Tuning a nanobody against a GNAT family N-acetyltransferase

The target, a GNAT family N-acetyltransferase from Actinomycetes: MSYDLQAVIADGDALRDAARDLPAARLASIGQGLSLMPMTDALFDSVADGSPVGTLGFWRLPGGFEKTLAAWSVGGPVAYVEAEYFGGVGEQRAAVWNGGGIVLGPLHVEEGQPFPPAGSPISQALRQLGAVPSAGEDEFSAVGLDRHRHGEAWIA

The starting nanobody: QLQLVESGGGLVQAGGSMRLSCAASRNVIFAVMGWHRQAPGKQRELVAKIIDGVTTYADSVKGRFTISRDNTKNTVYLQMNSLKVEDTAVYYCAAQNIFSDLLYWGQGTQVTVSS

A model of the two together, with the target as the first chain:
């Protein structure tokens, strides 16, 4: 089984307002009032400024888009996350902007490495966005990020 | 939130067979599912685990035990053949979500192998 996610995550109202001027952006609701904006090929093509990817260590964050995320974060925290799994192994990356600057990360846990005591990069990012897990649950599961395996499925 | 419930344990003669089941309370497709056992006076040990069709077995059970899962039923199984007295233990179902390090345990089911 594979799983991949490259997406912006933030409060649903905030993300809808931010996407007003991005016709290629699509949003999906997830748990606890958060929304997901997958970095689809269409969104990537519309926001990429032509510079190489690799900003802050992310493999799919378009060049220049980190400045847009920072700007969106003036009104509250905005996360960008990546996860890629194949055959039950994979890696995660996450960062959170708030007030125009990075407040978490960039975090990276490589394939085969244990998560830190504070949790996976994505769970830590969701915590910054206010996600609250039930007893015996992490933030990733609590907001339902395992509901779909691929970015296009979230917006179908 | 995730709950694991084992069933199928009991008393069996040496050389016999037994099938354990573990029902999960929600979808576990993204979990490493496994069976561990703890014999009297010993530490809990891995017996078998499965993720994405890939299985791993303890040397002491290879060729005798088979782990499998049915994702449509959120259930994992341990087929135990050619049972030995040394297989007597409490068997625990375990799940670990691949997106976190959280490890969930069932309450265990007793397997007793008599000679």
């Amino acid at each position: 089984m594979s799983y991949d996610l490259q997406a912006v995550i933030a409060d649903g109202d905030a993300l809808r307002d931010a996407a007003r001027d991005l016709p290629a952006a699509r949003l999906a609701s997830i748990g606890q009032g958060l929304s997901l904006m997958p970095m689809t090929d269409a969104l990537f093509d519309s926001v990429a400024d032509g510079s190489p990817v690799g900003t802050l260590g992310f493999w799919r964050l378009p060049g220049g888009f980190e400045k847009t995320l920072a700007a969106w974060s003036v009104g509250g925290p905005v996360a960008y996350v990546e996860a890629e799994y194949f055959g039950g192994v994979g890696e995660q990356r996450a960062a959170v902007w708030n007030g125009g600057g990075i407040v978490l990360g960039p975090l990276h846990v490589e394939e085969g490495q244990p998560f830190p005591p504070a949790g996976s990069p994505i769970s830590q990012a969701l915590r910054q966005l206010g996600a609250v897990p039930s007893a015996g649950e992490d933030e990733f599961s609590a907001v339902g990020l395992d509901r779909h395996r691929h970015g296009e499925a979230w917006i179908a | 939130q995730l709950q694991l419930v084992e069933s199928g344990g009991g008393l069996v003669q040496a050389g016999g067979s037994m099938r354990l089941s573990c029902a999960a309370s929600r979808n576990v497709i993204f979990a490493v599912m496994g069976w561990h056992r703890q014999a009297p006076g010993k530490q809990r040990e891995l017996v078998a685990k499965i993720i994405d069709g890939v299985t791993t077995y303890a040397d002491s059970v290879k060729g005798r035990f088979t782990i499998s899962r049915d994702n449509t039923k959120n259930t994992v199984y341990l087929q135990m053949n050619s049972l030995k007295v040394e297989d007597t233990a409490v068997y625990y179902c375990a799940a670990q979500n691949i997106f976190s390090d959280l490890l969930y345990w069932g309450q265990g089911t007793q397997v007793t192998v008599s000679s």

The site combines target strand residues Y3, Y85 and Q92 with helical F140 and several loops. The binder's CDR1 lies against target Y3, D146 and R149, its CDR2 meets M1, G87 and G88, and its CDR3 spans the aromatic residues, reaching F115 and G136 to D138. Numbering runs sequentially along each chain and follows no antibody scheme.

The structures and binding effects described here, however believable, are computed and have not been measured. Each mutant is compared with the parent, the best design up to that point.

1. What does D101→T do in CDR3? Prediction: the mutant is expected to bind more weakly. The aspartate rests against target F115 and hydrogen-bonds to its backbone, whereas the threonine mutant cannot be placed reliably. Either the lost contact or threonine's branched shape could be responsible. D101 stays.

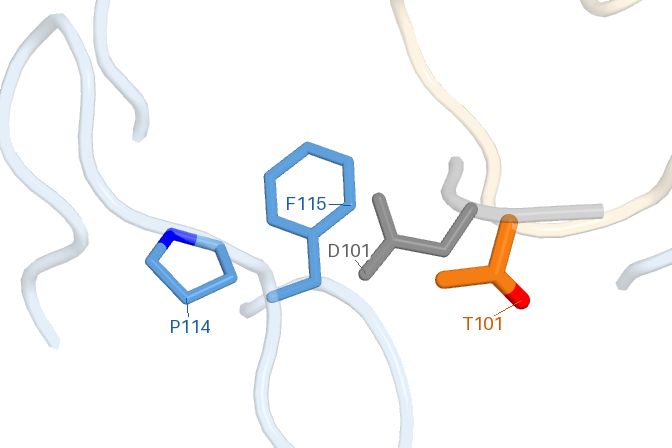
D101→T beside target P114 and F115, with the old side chain gray, the new one orange and target residues blue. Dashes in these pictures mark polar contacts in a single prediction; only those that persist from model to model count as bonds in the text.

2. How does a larger ring in CDR1, F30→W, fare? Prediction: modelled affinity rises sharply. Phenylalanine lies against target Y3, D146 and R149. Tryptophan keeps these neighbors, reaches M1 and hydrogen-bonds to the D146 backbone, so its broader surface and ring NH probably explain the gain. In CDR3, the I98 backbone also gains a hydrogen bond to target Y85, and F99 now meets target D146. This mutant becomes the parent.

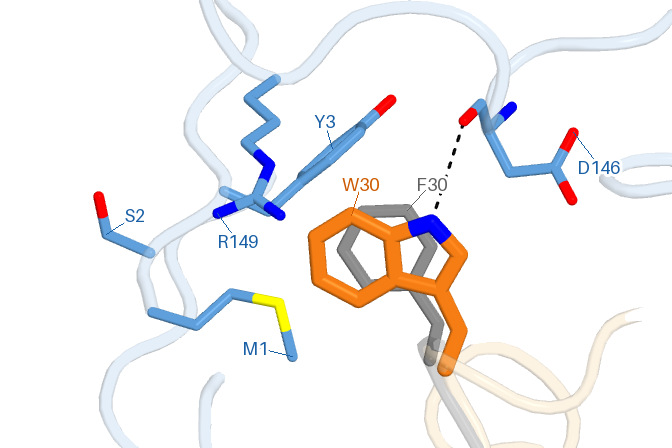
F30→W among target M1, Y3, D146 and R149.

3. What if I29→V in CDR1 joins N97→Y and S100→D in CDR3? Prediction: binding is far less likely, by the model. In the parent, I29 touches target M1, N97 grazes target S141, and S100 hydrogen-bonds to target D138. The mutant has no dependable bound arrangement. Repulsion between the new aspartate and target D138 is plausible, but the substitutions cannot be separated here.

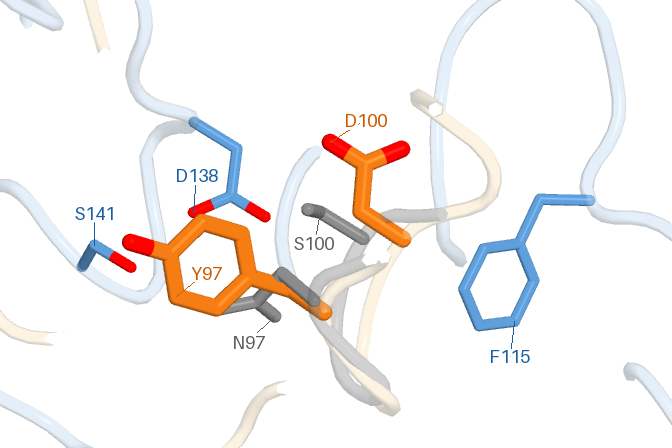
S100→D and N97→Y with target F115, D138 and S141.

4. Does exchanging isomers in CDR3, L102→I, matter? Prediction: computed affinity falls. Both side chains lie against target E137 and D138, so the contacts do not explain the loss. Leucine is kept.

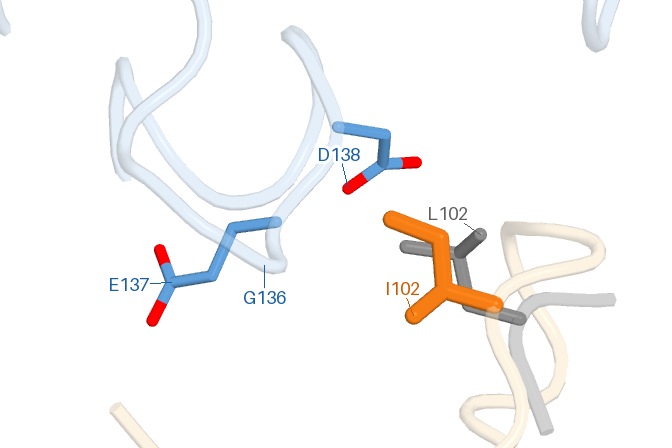
L102→I alongside target G136, E137 and D138.

5. What comes of I51→Q in CDR2 with S100→N and Y104→H in CDR3? Prediction: the mutant is modelled as binding much more weakly. The parent sets I51 against target G88, while S100 and Y104 hydrogen-bond to target D138 and the G136 backbone, respectively. No convincing complex emerges for the mutant. Making a nonpolar contact polar or altering the reach of the hydrogen-bonding groups could each contribute.

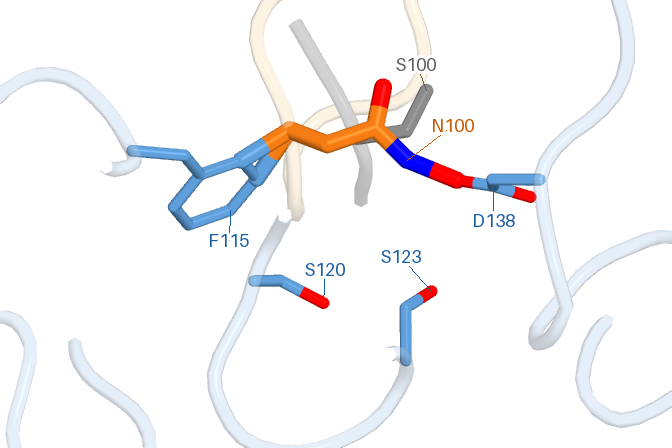
S100→N near target F115, S120, S123 and D138.

6. How about a hydrophobic residue in CDR3, D101→L? Prediction: expected affinity falls steeply. Leucine's side chain cannot reproduce aspartate's hydrogen bond to the target F115 backbone, and the mutant's placement is uncertain. An aromatic neighbor apparently does not make this a good home for a greasy side chain.

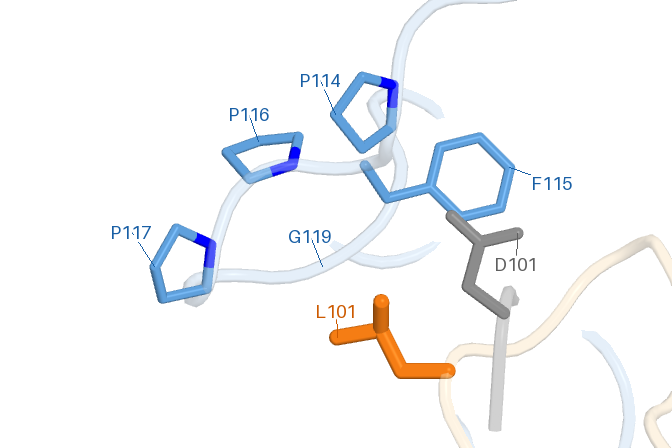
D101→L beside target P114, F115, P116 and P117.

7. And if that side chain is removed, with D101→G? Prediction: modelled affinity is essentially unchanged. Glycine only brushes target F115 and lacks the hydrogen bond, so that bond appears dispensable. Aspartate and glycine both suit tight turns, which suggests that threonine and leucine are a poorer fit for the loop's shape. The parent keeps D101.

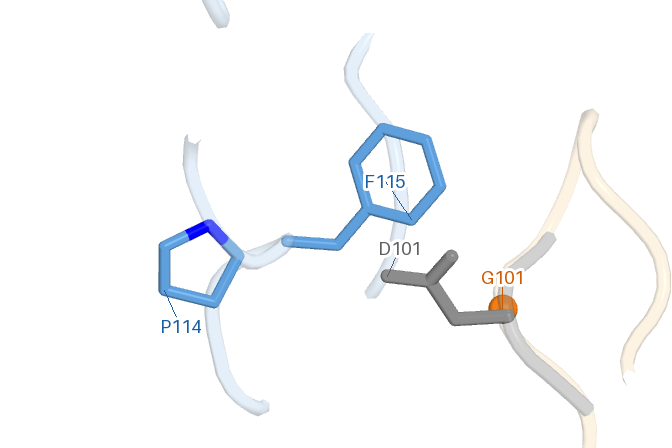
D101→G next to target P114 and F115.

8. What follows from I29→E, I51→V and S100→Y, one in each CDR? Prediction: the model finds this mutant far less likely to bind. The original residues meet target M1, G88 and D138, respectively, and no trustworthy contacts can be assigned to their replacements. Added charge at 29, shorter reach at 51 and crowding at 100 are all possible causes.

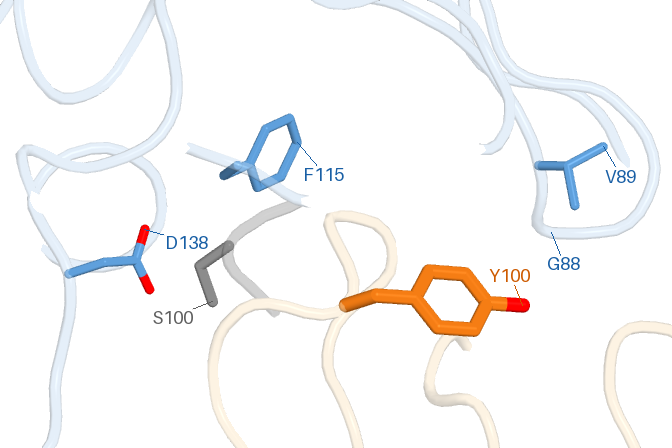
S100→Y, overlaid on the parent's pose, with target G88, V89, F115 and D138.

9. What do three conservative substitutions do, I29→L in CDR1 with F99→Y and D101→N in CDR3? Prediction: computed affinity falls a long way. In the parent, I29 touches target M1, D101 touches target F115, and F99 nestles among target Y3, Y85, F140 and D146. The mutant finds no clear binding position. A hydroxyl may be hard to bury at 99, although that change is not tested alone.

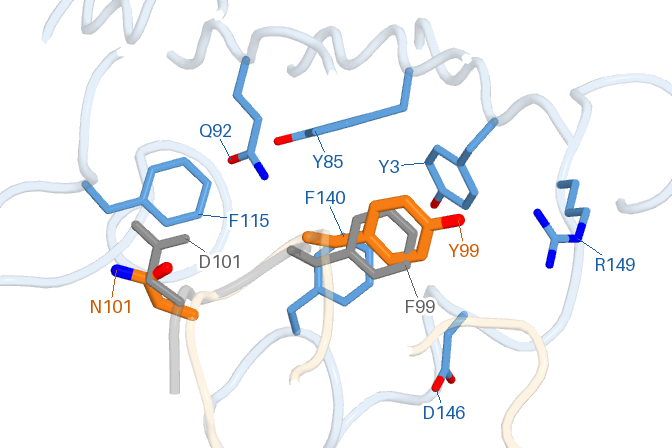
F99→Y and D101→N with target Y3, Y85, F115, F140 and D146.

10. What does the CDR3 substitution S100→D do by itself? Prediction: the nanobody is expected to bind far more weakly. Serine sits against target D138 and hydrogen-bonds to it, while the aspartate version yields no reliable complex. Neighboring carboxylates probably repel. This substitution could be enough to account for mutant 3.

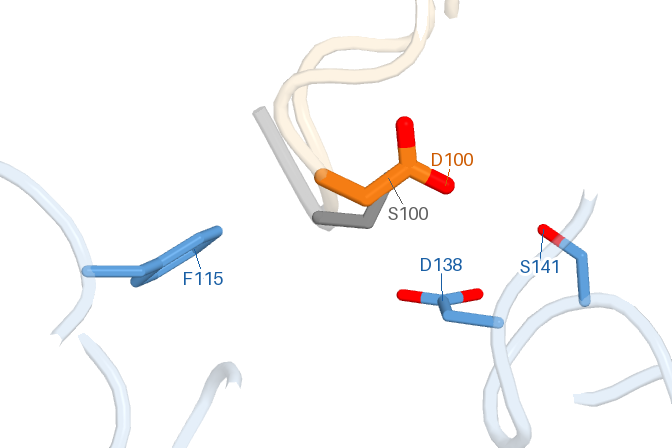
S100→D with target F115, D138 and S141.

11. And N97→Y by itself, in the same loop? Prediction: binding is less likely, by the model. Asparagine makes glancing contact with target S141, but tyrosine finds no lasting partner, and binder F99 loses its contact with target D146. In this parent, the larger ring may unsettle CDR3.

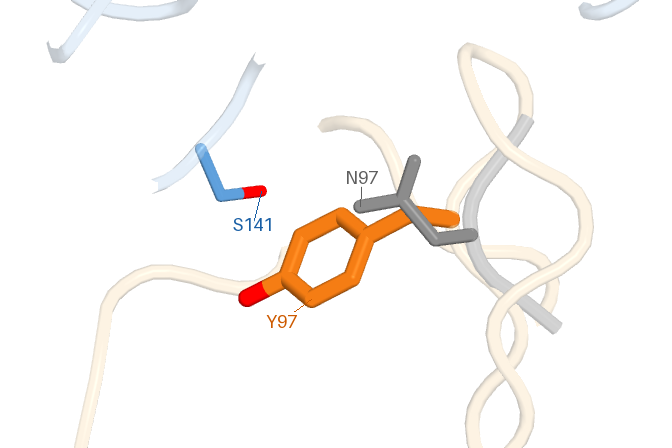
N97→Y near target S141.

12. How does CDR3 respond to I98→P? Prediction: modelled affinity falls heavily. Isoleucine lies against target Y85 and G88, and its backbone hydrogen-bonds to Y85. With proline, the binder's position is unresolved. Proline lacks a backbone NH and restricts the chain's shape, either of which could disrupt this fit.

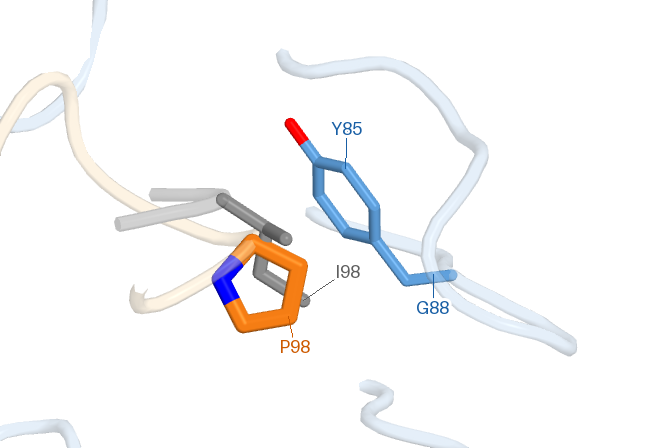
I98→P beside target Y85 and G88.

13. What happens when CDR3 trades an aromatic for an aliphatic, F99→I? Prediction: the mutant is computed to bind much more weakly. Phenylalanine contacts target Y3, Y85, F140 and D146, with a backbone hydrogen bond to target Q92. The isoleucine mutant cannot be seated with any certainty. Hydrophobicity alone seems insufficient where a flat ring can fit among other rings.

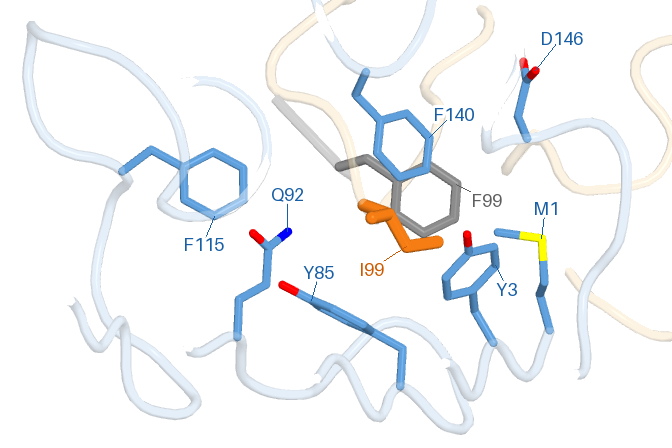
F99→I among target Y3, Y85, Q92, F140 and D146.

14. What about W30→F in CDR1 together with I98→T and L102→G in CDR3? Prediction: by the model, binding becomes much less likely. The substitutions remove the ring NH available to target D146, shrink the nonpolar surface facing target Y85 and G88, and delete the side chain beside target E137 and D138. No well-defined complex results. Mutant 2 suggests the reversion is costly, but the others' share is unknown.

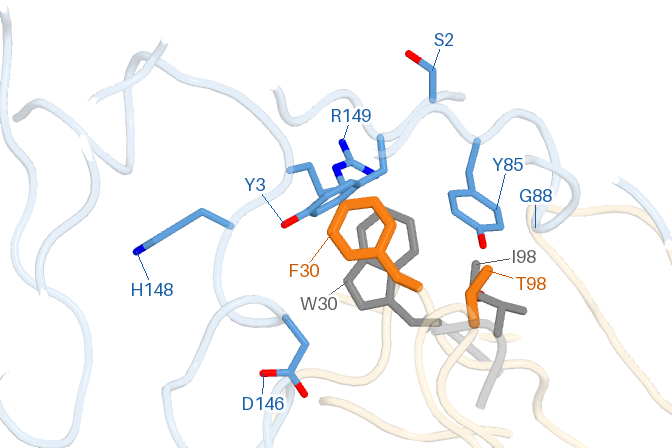
W30→F and I98→T with target Y3, Y85, G88, D146 and R149.

15. How does N97→Y in CDR3 behave alongside A31→Y in CDR1 and T56→D in CDR2? Prediction: the mutant is expected to bind more tightly. Where asparagine only skims target S141, Y97 now lies against target F140, S141 and D146 and hydrogen-bonds to D146. Binder positions 31 and 56 make no sustained target contact before or after. Elsewhere, S100 and L102 stop packing against target D138, and D101 loses its hydrogen bond to target F115. Since N97→Y alone is unfavorable, one or both companions may help orient the ring, though the contacts do not show how. All three enter the new parent.

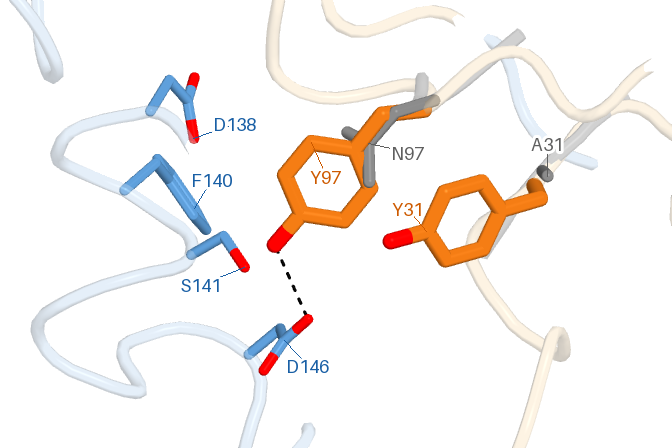
N97→Y and A31→Y with target D138, F140, S141 and D146.

16. What results from D52→R in CDR2 with D101→E and L102→I in CDR3? Prediction: computed affinity falls sharply. The parent's D52 touches target M1 and G87 and hydrogen-bonds to the M1 backbone, while D101 and L102 meet target F115 and E137, respectively. The mutant has no credible placement. A long, positive arginine may fit poorly at 52, but L102→I is already unfavorable in an earlier parent, and glutamate may contribute too. The parent stands.

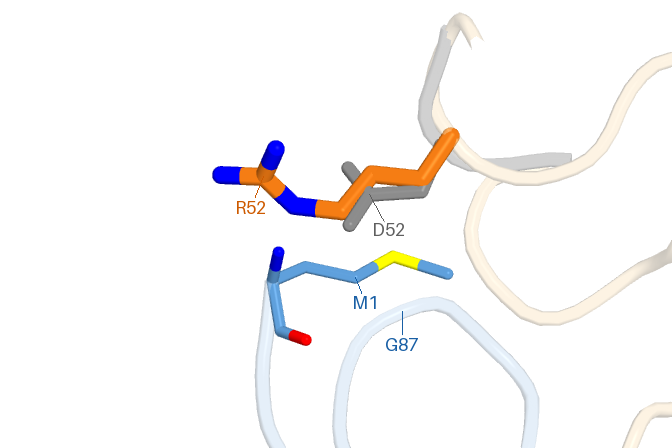
D52→R, overlaid on the parent's pose, with target M1 and G87.

The best design is mutant 15, which carries F30→W, A31→Y, T56→D and N97→Y. It is predicted to bind far more tightly than the starting nanobody, and its interface is modelled with confidence.

Its sequence: QLQLVESGGGLVQAGGSMRLSCAASRNVIWYVMGWHRQAPGKQRELVAKIIDGVTDYADSVKGRFTISRDNTKNTVYLQMNSLKVEDTAVYYCAAQYIFSDLLYWGQGTQVTVSS

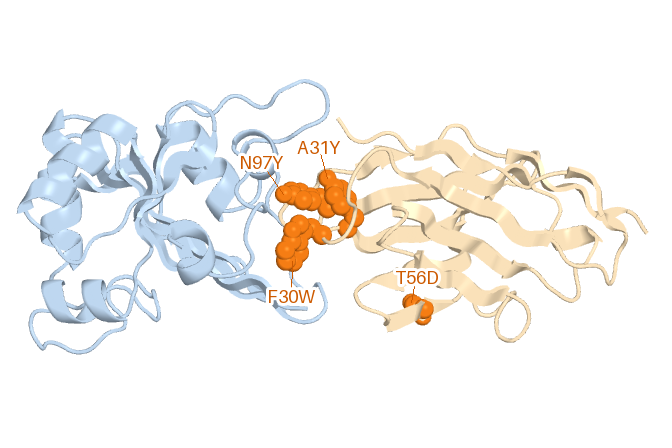
The whole final complex, with the target pale blue, the binder pale orange and side chains that differ from the start as orange spheres.

So what does this target want from a binder? The predictions favor aromatic rings at the heart of the interface: tryptophan at 30 against target M1, Y3, D146 and R149, and phenylalanine at 99 among target Y3, Y85 and F140. Tyrosine at 97 adds a hydrogen bond to target D146, but is favored only in the design that also carries Y31 and D56.

Around those rings, the predictions favor isoleucine at 98 against target Y85, a small, neutral serine at 100 facing target D138, aspartate or glycine at 101, and leucine at 102. Binder I29, I51, D52 and Y104 complete the modelled interface, though their individual needs remain uncertain because none is changed alone. The choices to avoid, by the model, are proline at 98, isoleucine at 99 or 102, a negative charge at 100, and threonine or leucine at 101.